An arginine stands out on one strand of small nuclear ribonucleoprotein E from green plants, a long, charged side chain in a stretch rich in leucine and isoleucine. This protein, part of the Sm ring in the splicing machinery, is our target, and the binder is a nanobody. All structures and outcomes here come from a prediction model, so real binding may differ.

Target sequence: MATRVQKIMTQPINLIFRFLQSKQRILVWLYEQPDSRIEGRIIGFDEYMNLVLDDAEEVSVKRKTRKPLGRILLKGDNITLMQTVKQQ

Starting nanobody: QVQLQESGGGLVQAGGSLRLSCAVSGSVSGIVQVDWYRQAPGKQRELVASLFGRSNTNYADSVKGRFTITRDNAKNTVYLQMNSLKPEDTAVYYCHALKSSAGRPERVNDYWGQGTQVTVSS

This is the structural model for those sequences.
């Protein structure tokens, strides 16, 4: 599990730790769900990339809608990609 | 559903050590994270230490190297070992737990203890 993710996402644990420290909101792409994203702020994580996200929202790309989720646990095996959310 | 009870607070001299305990009871299945927070008078509550999953730990910069969070699964108890204590560490310390519940998405609720006073004299 972790070997494939580490190879694709070089140093993902260091990146996640930086997101947690900076309180940056992130956008998470979900495995086999191309229309759905989860956006939130990381408040906890482990070595398997299981994340606790605060103030989380489910984002539908096709419908351009957002559904508030509150605080959720996102399992690492559902994560394809993480990126920062830039605000102006 | 989850009850958290802190103990081990008290008065200690600067440079001293203290170990806080947080006994966790009730419906403990699904607890994914246990934390220690503290709140000094006139300040906001701040995260001190976190234990996520099996062994992932994080610490506030102000306590890193001095405080250690650990868990005893046989006793359902989480500890905060506080060494090299400073007057700035004076605060009420709170145990905090995050528990997930089944669902899509898995929701996370937080639970708080009542707090234990730590006072570090100079």
């Amino acid at each position: 599990m972790a070997t494939r993710v580490q190879k694709i996402m070089t140093q993902p644990i260091n990146l996640i730790f930086r997101f947690l420290q900076s309180k940056q909101r992130i956008l998470v792409w979900l495995y086999e769900q191309p229309d759905s994203r989860i956006e939130g702020r990381i408040i906890g994580f482990d070595e398997y990339m299981n994340l606790v996200l605060d103030d989380a929202e489910e984002v539908s790309v096709k419908r351009k809608t957002r559904k508030p989720l509150g605080r959720i646990l996102l399992k690492g095996d559902n994560i394809t990609l993480m990126q920062t959310v830039k605000q102006q | 559903q989850v009850q958290l009870q802190e103990s081990g607070g008290g008065l200690v001299q600067a440079g001293g050590s203290l170990r806080l305990s947080c006994a966790v009871s009730g419906s403990v299945s699904g607890i994914v994270q246990v934390d220690w927070y503290r709140q000094a008078p006139g300040k906001q509550r701040e995260l001190v230490a976190s234990l996520f999953g099996r062994s992932n730990t994080n610490y506030a910069d102000s306590v890193k190297g001095r405080f250690t969070i650990t868990r005893d699964n046989a006793k359902n108890t989480v500890y905060l070992q506080m060494n090299s204590l400073k007057p700035e560490d004076t605060a009420v310390y709170y145990c905090h737990a995050l528990k997930s519940s089944a669902g899509r998405p898995e929701r996370v609720n937080d639970y708080w203890g009542q707090g234990t006073q730590v006072t570090v004299s100079s």

Residues are numbered sequentially along each chain, without an antibody numbering scheme. The binder's CDR3 loop runs along the target strand carrying that arginine, R71, while CDR1 and CDR2 approach the target's stretch from I43 to D46. Each mutant is compared with the parent sequence, the best design up to that point, and mutations are always in the binder.

What does P105L do in CDR3, where the proline rests against target I72? The modelled interaction gets much weaker, and the binder cannot be placed reliably. Leucine is also hydrophobic, so the proline may matter for the way its ring constrains the loop.

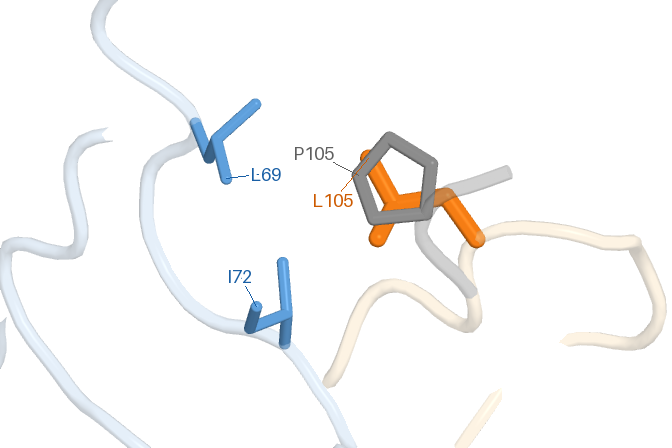
P105L near target L69 and I72, with the old side chain gray, the new one orange and target residues blue. Each close-up shows one of several predicted models, with close polar atoms joined by dashes; the text goes by what most predictions agree on, which may be fewer bonds.

How do V32L and D110Q fare together? V32 in CDR1 grazes target V52, and D110 in CDR3 forms a salt bridge with target R71. This mutant is a better predicted binder and becomes the parent sequence. L32 also brushes target L73, Q110 lies against R71 without the charge pairing, and binder L47 reaches target L20. The salt bridge appears dispensable, though neither mutation can be credited alone.

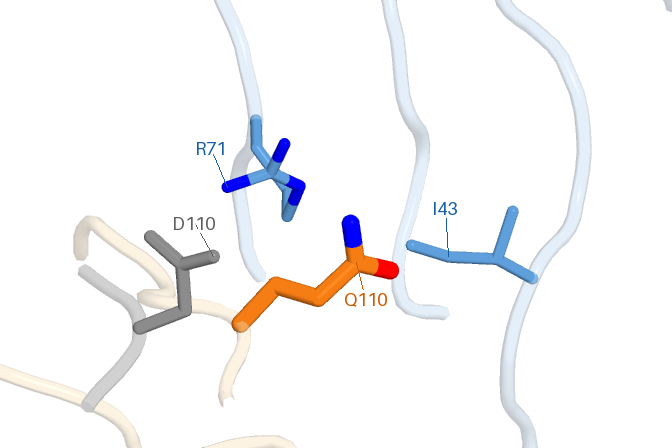
D110Q with target I43 and R71.

What happens with V108Y? This CDR3 valine nestles among target V52, R71, I72 and L73 and hydrogen bonds to R71 backbone to backbone. Predicted binding falls sharply, leaving no trustworthy arrangement of the complex. A tyrosine is probably too large for so enclosed a spot.

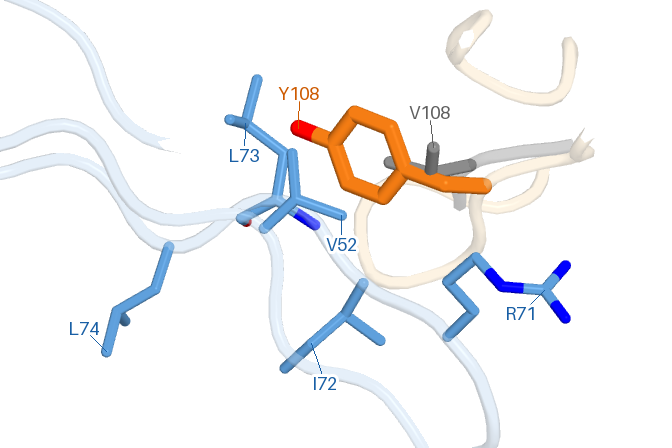
V108Y laid onto the parent's pose, with target V52, R71, I72, L73 and L74.

What about F52Y with P105N? The binder's F52, in CDR2, leans on target F45 and D46, while P105 meets target I72. The result is a far poorer predicted binder. Y52 keeps the same partners, but N105 only skims target L73, and binder N56 loses hold of target E47. Losing the proline is a plausible cause, though the tyrosine may contribute.

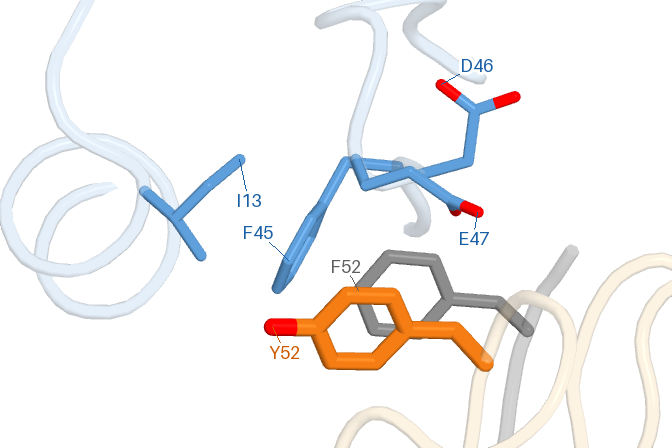
F52Y with target I13, F45, D46 and E47.

How does L32F play out, given the leucine's light contact with target V52 and L73? The modelled interaction weakens greatly, and no dependable binding position emerges. Light contact need not mean spare room: a rigid ring may crowd the target or the binder's own loops.

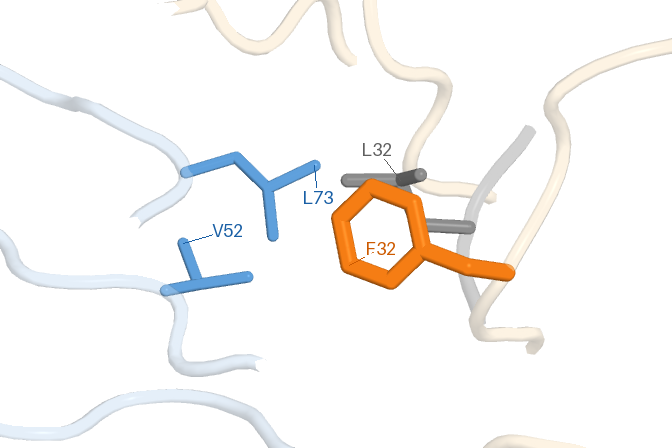
L32F with target V52 and L73.

And L32Y combined with R107Y? Besides the same leucine, this replaces a CDR3 arginine that hydrogen bonds to the backbone of target L69. The mutant is a much poorer predicted binder, with an uncertain placement. Another ring at position 32 could be enough to explain that, so we learn little about R107.

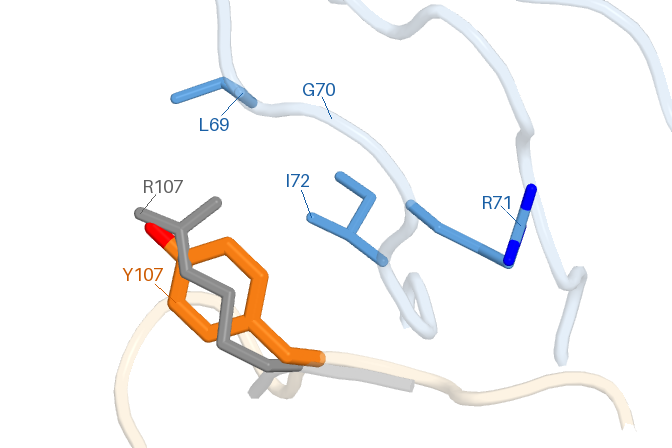
R107Y with target L69, G70, R71 and I72.

Where do F52I and R54F lead? In CDR2, F52 lies against target F45 and D46, and R54 just reaches target E47. The modelled interaction gets weaker. I52 retains the phenylalanine's partners, but F54 finds no consistent contact and binder N56 no longer presses against E47. Removing a positive charge beside the acidic D46 and E47 may hurt, as may isoleucine's branched shape.

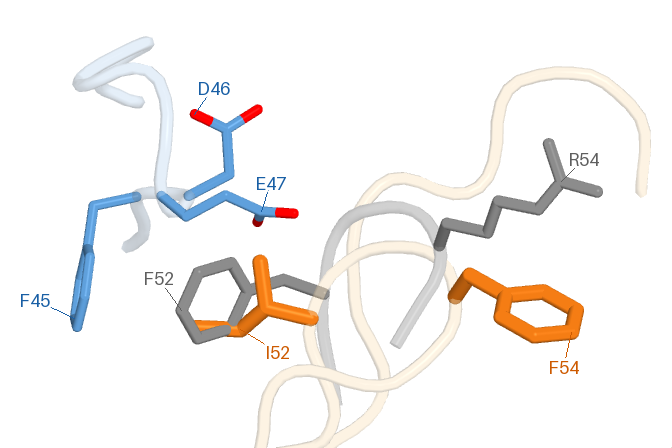
F52I and R54F with target F45, D46 and E47.

What comes of N56F, at a CDR2 asparagine that touches and hydrogen bonds to target E47? The modelled interaction gets stronger, and this mutant takes over as the parent sequence. F56 spreads across target I13, F45, D46 and E47. Covering that partly hydrophobic surface seems to be worth more than the lost hydrogen bond.

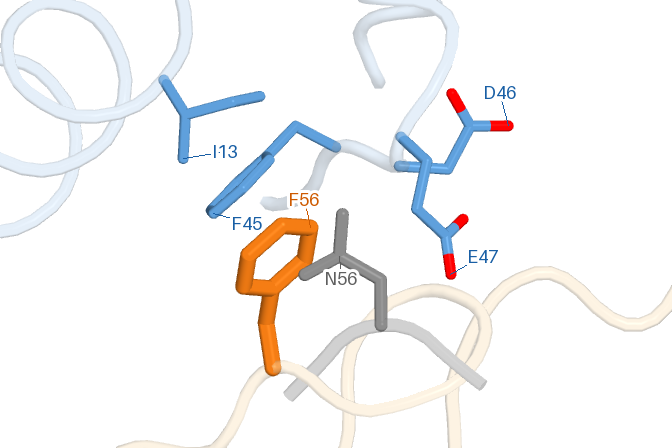
N56F with target I13, F45, D46 and E47.

What is the effect of S100T, where the CDR3 serine grazes target L73? It yields a poorer predicted binder. Threonine touches L73 just as lightly, and binder Q33 even gains a hydrogen bond to the backbone of target F45. The contacts do not explain the decline.

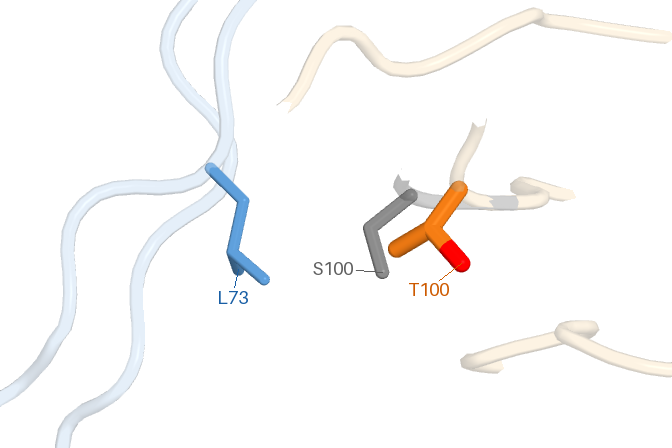
S100T beside target L73.

How does V108T compare, at the valine surrounded by target V52, R71, I72 and L73? Predicted binding is far weaker. T108 keeps the backbone pairing and adds a hydrogen bond to R71's backbone, but it loses V52 and L73, while binder L98 slips off target I43. Threonine is nearly valine's shape, which suggests that this spot needs a nonpolar side chain as well as a small one.

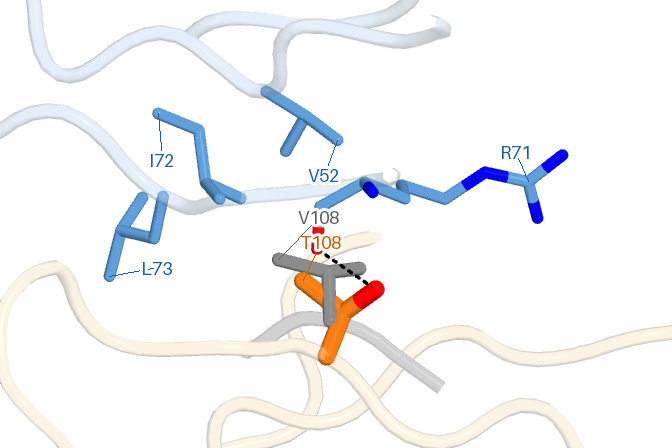
V108T with target V52, R71, I72 and L73.

What does F52M bring? In the current parent sequence, the binder's F52 sits against target L20, G44 and F45. The mutant is a better predicted binder and is carried forward. M52 touches the same residues, so the contacts offer no clear reason, although a flexible hydrophobic chain may settle between helix and strand more easily than a ring.

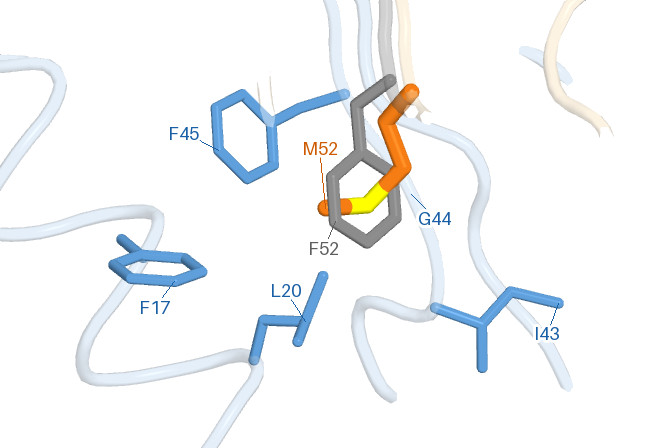
F52M with target F17, L20, I43, G44 and F45.

What follows from F56Q and P105Y? F56 covers target I13, F45, D46 and E47, and P105 now meets both L69 and I72 of the target. The modelled interaction becomes much weaker. Q56 merely brushes I13 and E47, Y105 makes no lasting contact, and binder N58 loses a hydrogen bond to target Q21. Both loops give up hydrophobic contact, so either mutation could be responsible.

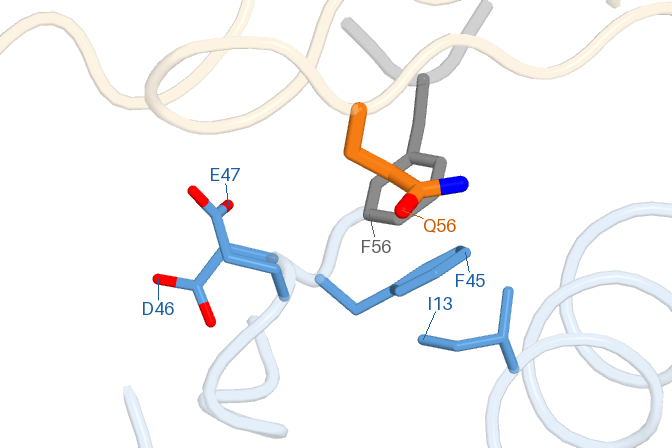
F56Q with target I13, F45, D46 and E47.

How about Q33W alongside F56V? Q33 in CDR1 hydrogen bonds to the backbone of target I43, and F56 spans the surface from target I13 to E47. Together they make a poorer predicted binder. W33 lies against target G44, F45 and V52, and V56 trades target I13 for F17. Meanwhile binder L32 and L98 lose their contacts with V52 and I43, hinting that the new packing displaces existing packing.

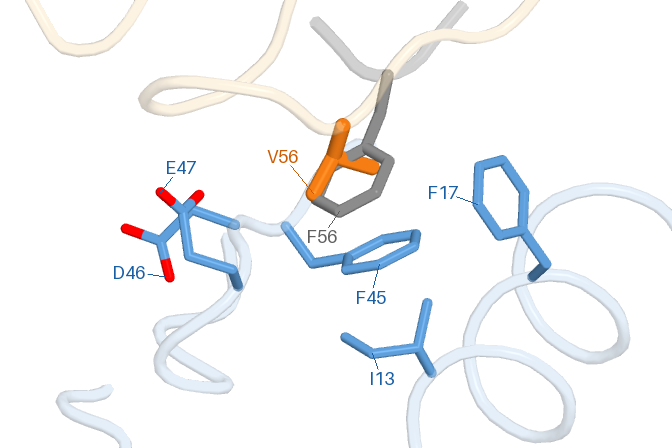
F56V with target I13, F17, F45, D46 and E47.

What does G53R change, at a CDR2 glycine lying lightly against target F45, D46 and E47? The modelled interaction weakens. R53 only grazes E47, with no salt bridge, and binder R54 loses its backbone hydrogen bond to that glutamate. Glycine may allow a close approach or a loop shape that arginine cannot, despite the complementary charge.

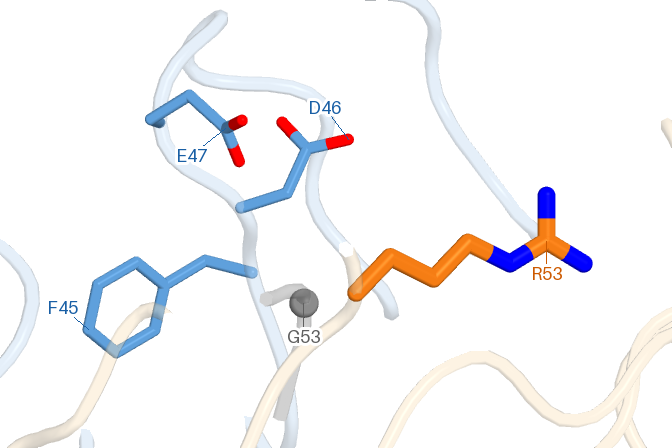
G53R with target F45, D46 and E47.

How do F56A and L98I turn out? F56 has its broad contact around target F45, and L98 in CDR3 rests on target I43. Predicted binding drops steeply, and the model cannot settle on a pose. Alanine removes the ring and isoleucine moves a branch toward the backbone; either could loosen the fit.

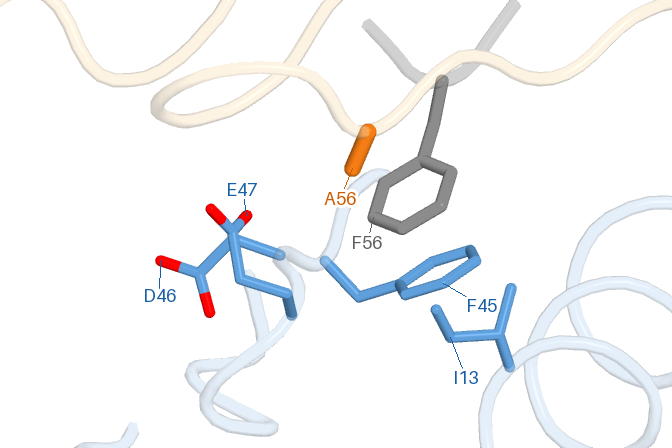
F56A with target I13, F45, D46 and E47.

What about P105V, at the proline touching target L69 and I72? This is a poorer predicted binder, and V105 holds no regular contact with the target. Even a hydrophobic residue of similar size does not stand in for proline, again pointing to loop shape.

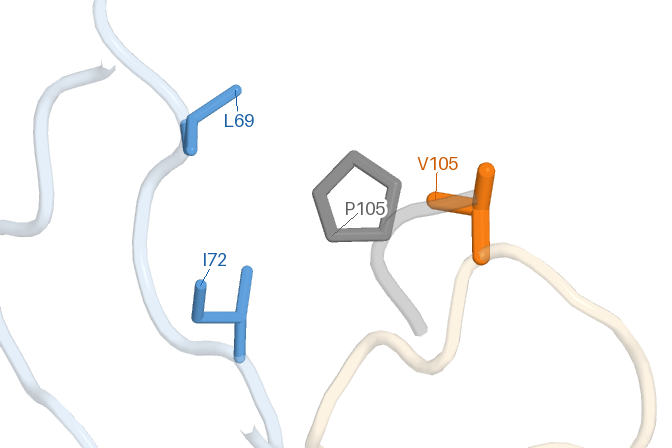
P105V with target L69 and I72.

What does L98E do where the leucine meets target I43? The modelled interaction gets far weaker, with no credible placement for the binder. Putting a charge against a hydrophobic side chain is probably costly, even with target R71 nearby.

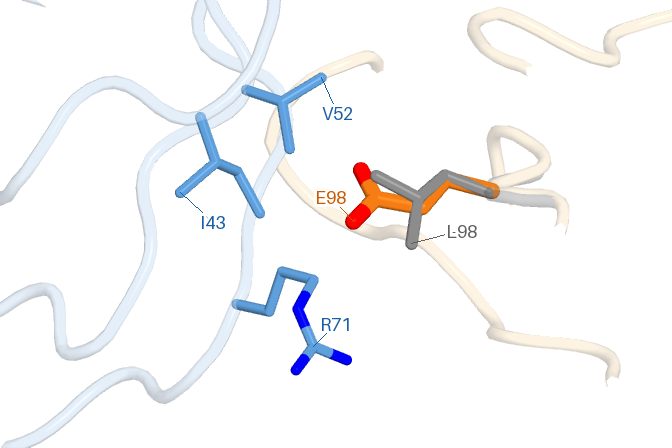
L98E laid onto the parent's pose, with target I43, V52 and R71.

The best design overall carries V32L, F52M, N56F and D110Q. It is a far better predicted binder than the starting nanobody, and its interface is modelled with confidence.

Final nanobody: QVQLQESGGGLVQAGGSLRLSCAVSGSVSGILQVDWYRQAPGKQRELVASLMGRSFTNYADSVKGRFTITRDNAKNTVYLQMNSLKPEDTAVYYCHALKSSAGRPERVNQYWGQGTQVTVSS

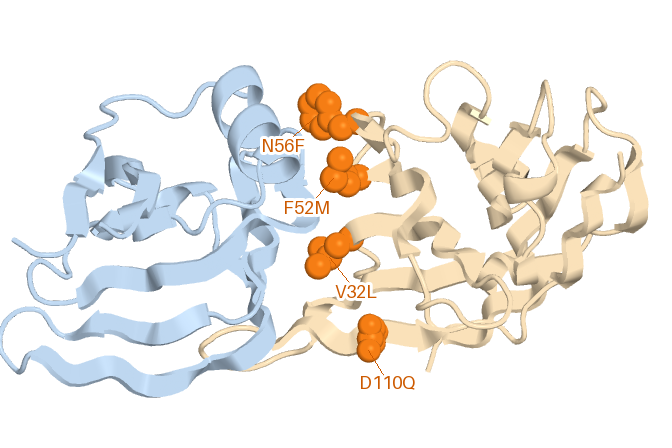
The whole final complex, with the target pale blue, the binder pale orange and side chains that differ from the start as orange spheres.

For this target, the predictions favor closely fitted hydrophobic side chains around a backbone pairing. In the binder's CDR3, V108 and E106 hydrogen bond to the backbones of target R71 and L73, and E106 adds a salt bridge to target K75. Position 108 suits a small, nonpolar valine, position 105 a proline against target L69 and I72, and position 98 a leucine against target I43.

In CDR2, the predictions favor an aromatic ring at 56, over target I13 and F45, and a flexible methionine at 52, beside target L20, G44 and F45. In CDR1, leucine fits at 32. Binder Q33, R54, N58 and R107 supply hydrogen bonds in the final model, though none is tested alone.

The changes to avoid, by these predictions, are rings at 32 or 108, a hydroxyl at 108, a negative charge at 98, replacing P105, and enlarging G53 or S100. An extra hydrogen bond or a promising charge is not expected to make up for a disturbed hydrophobic fit.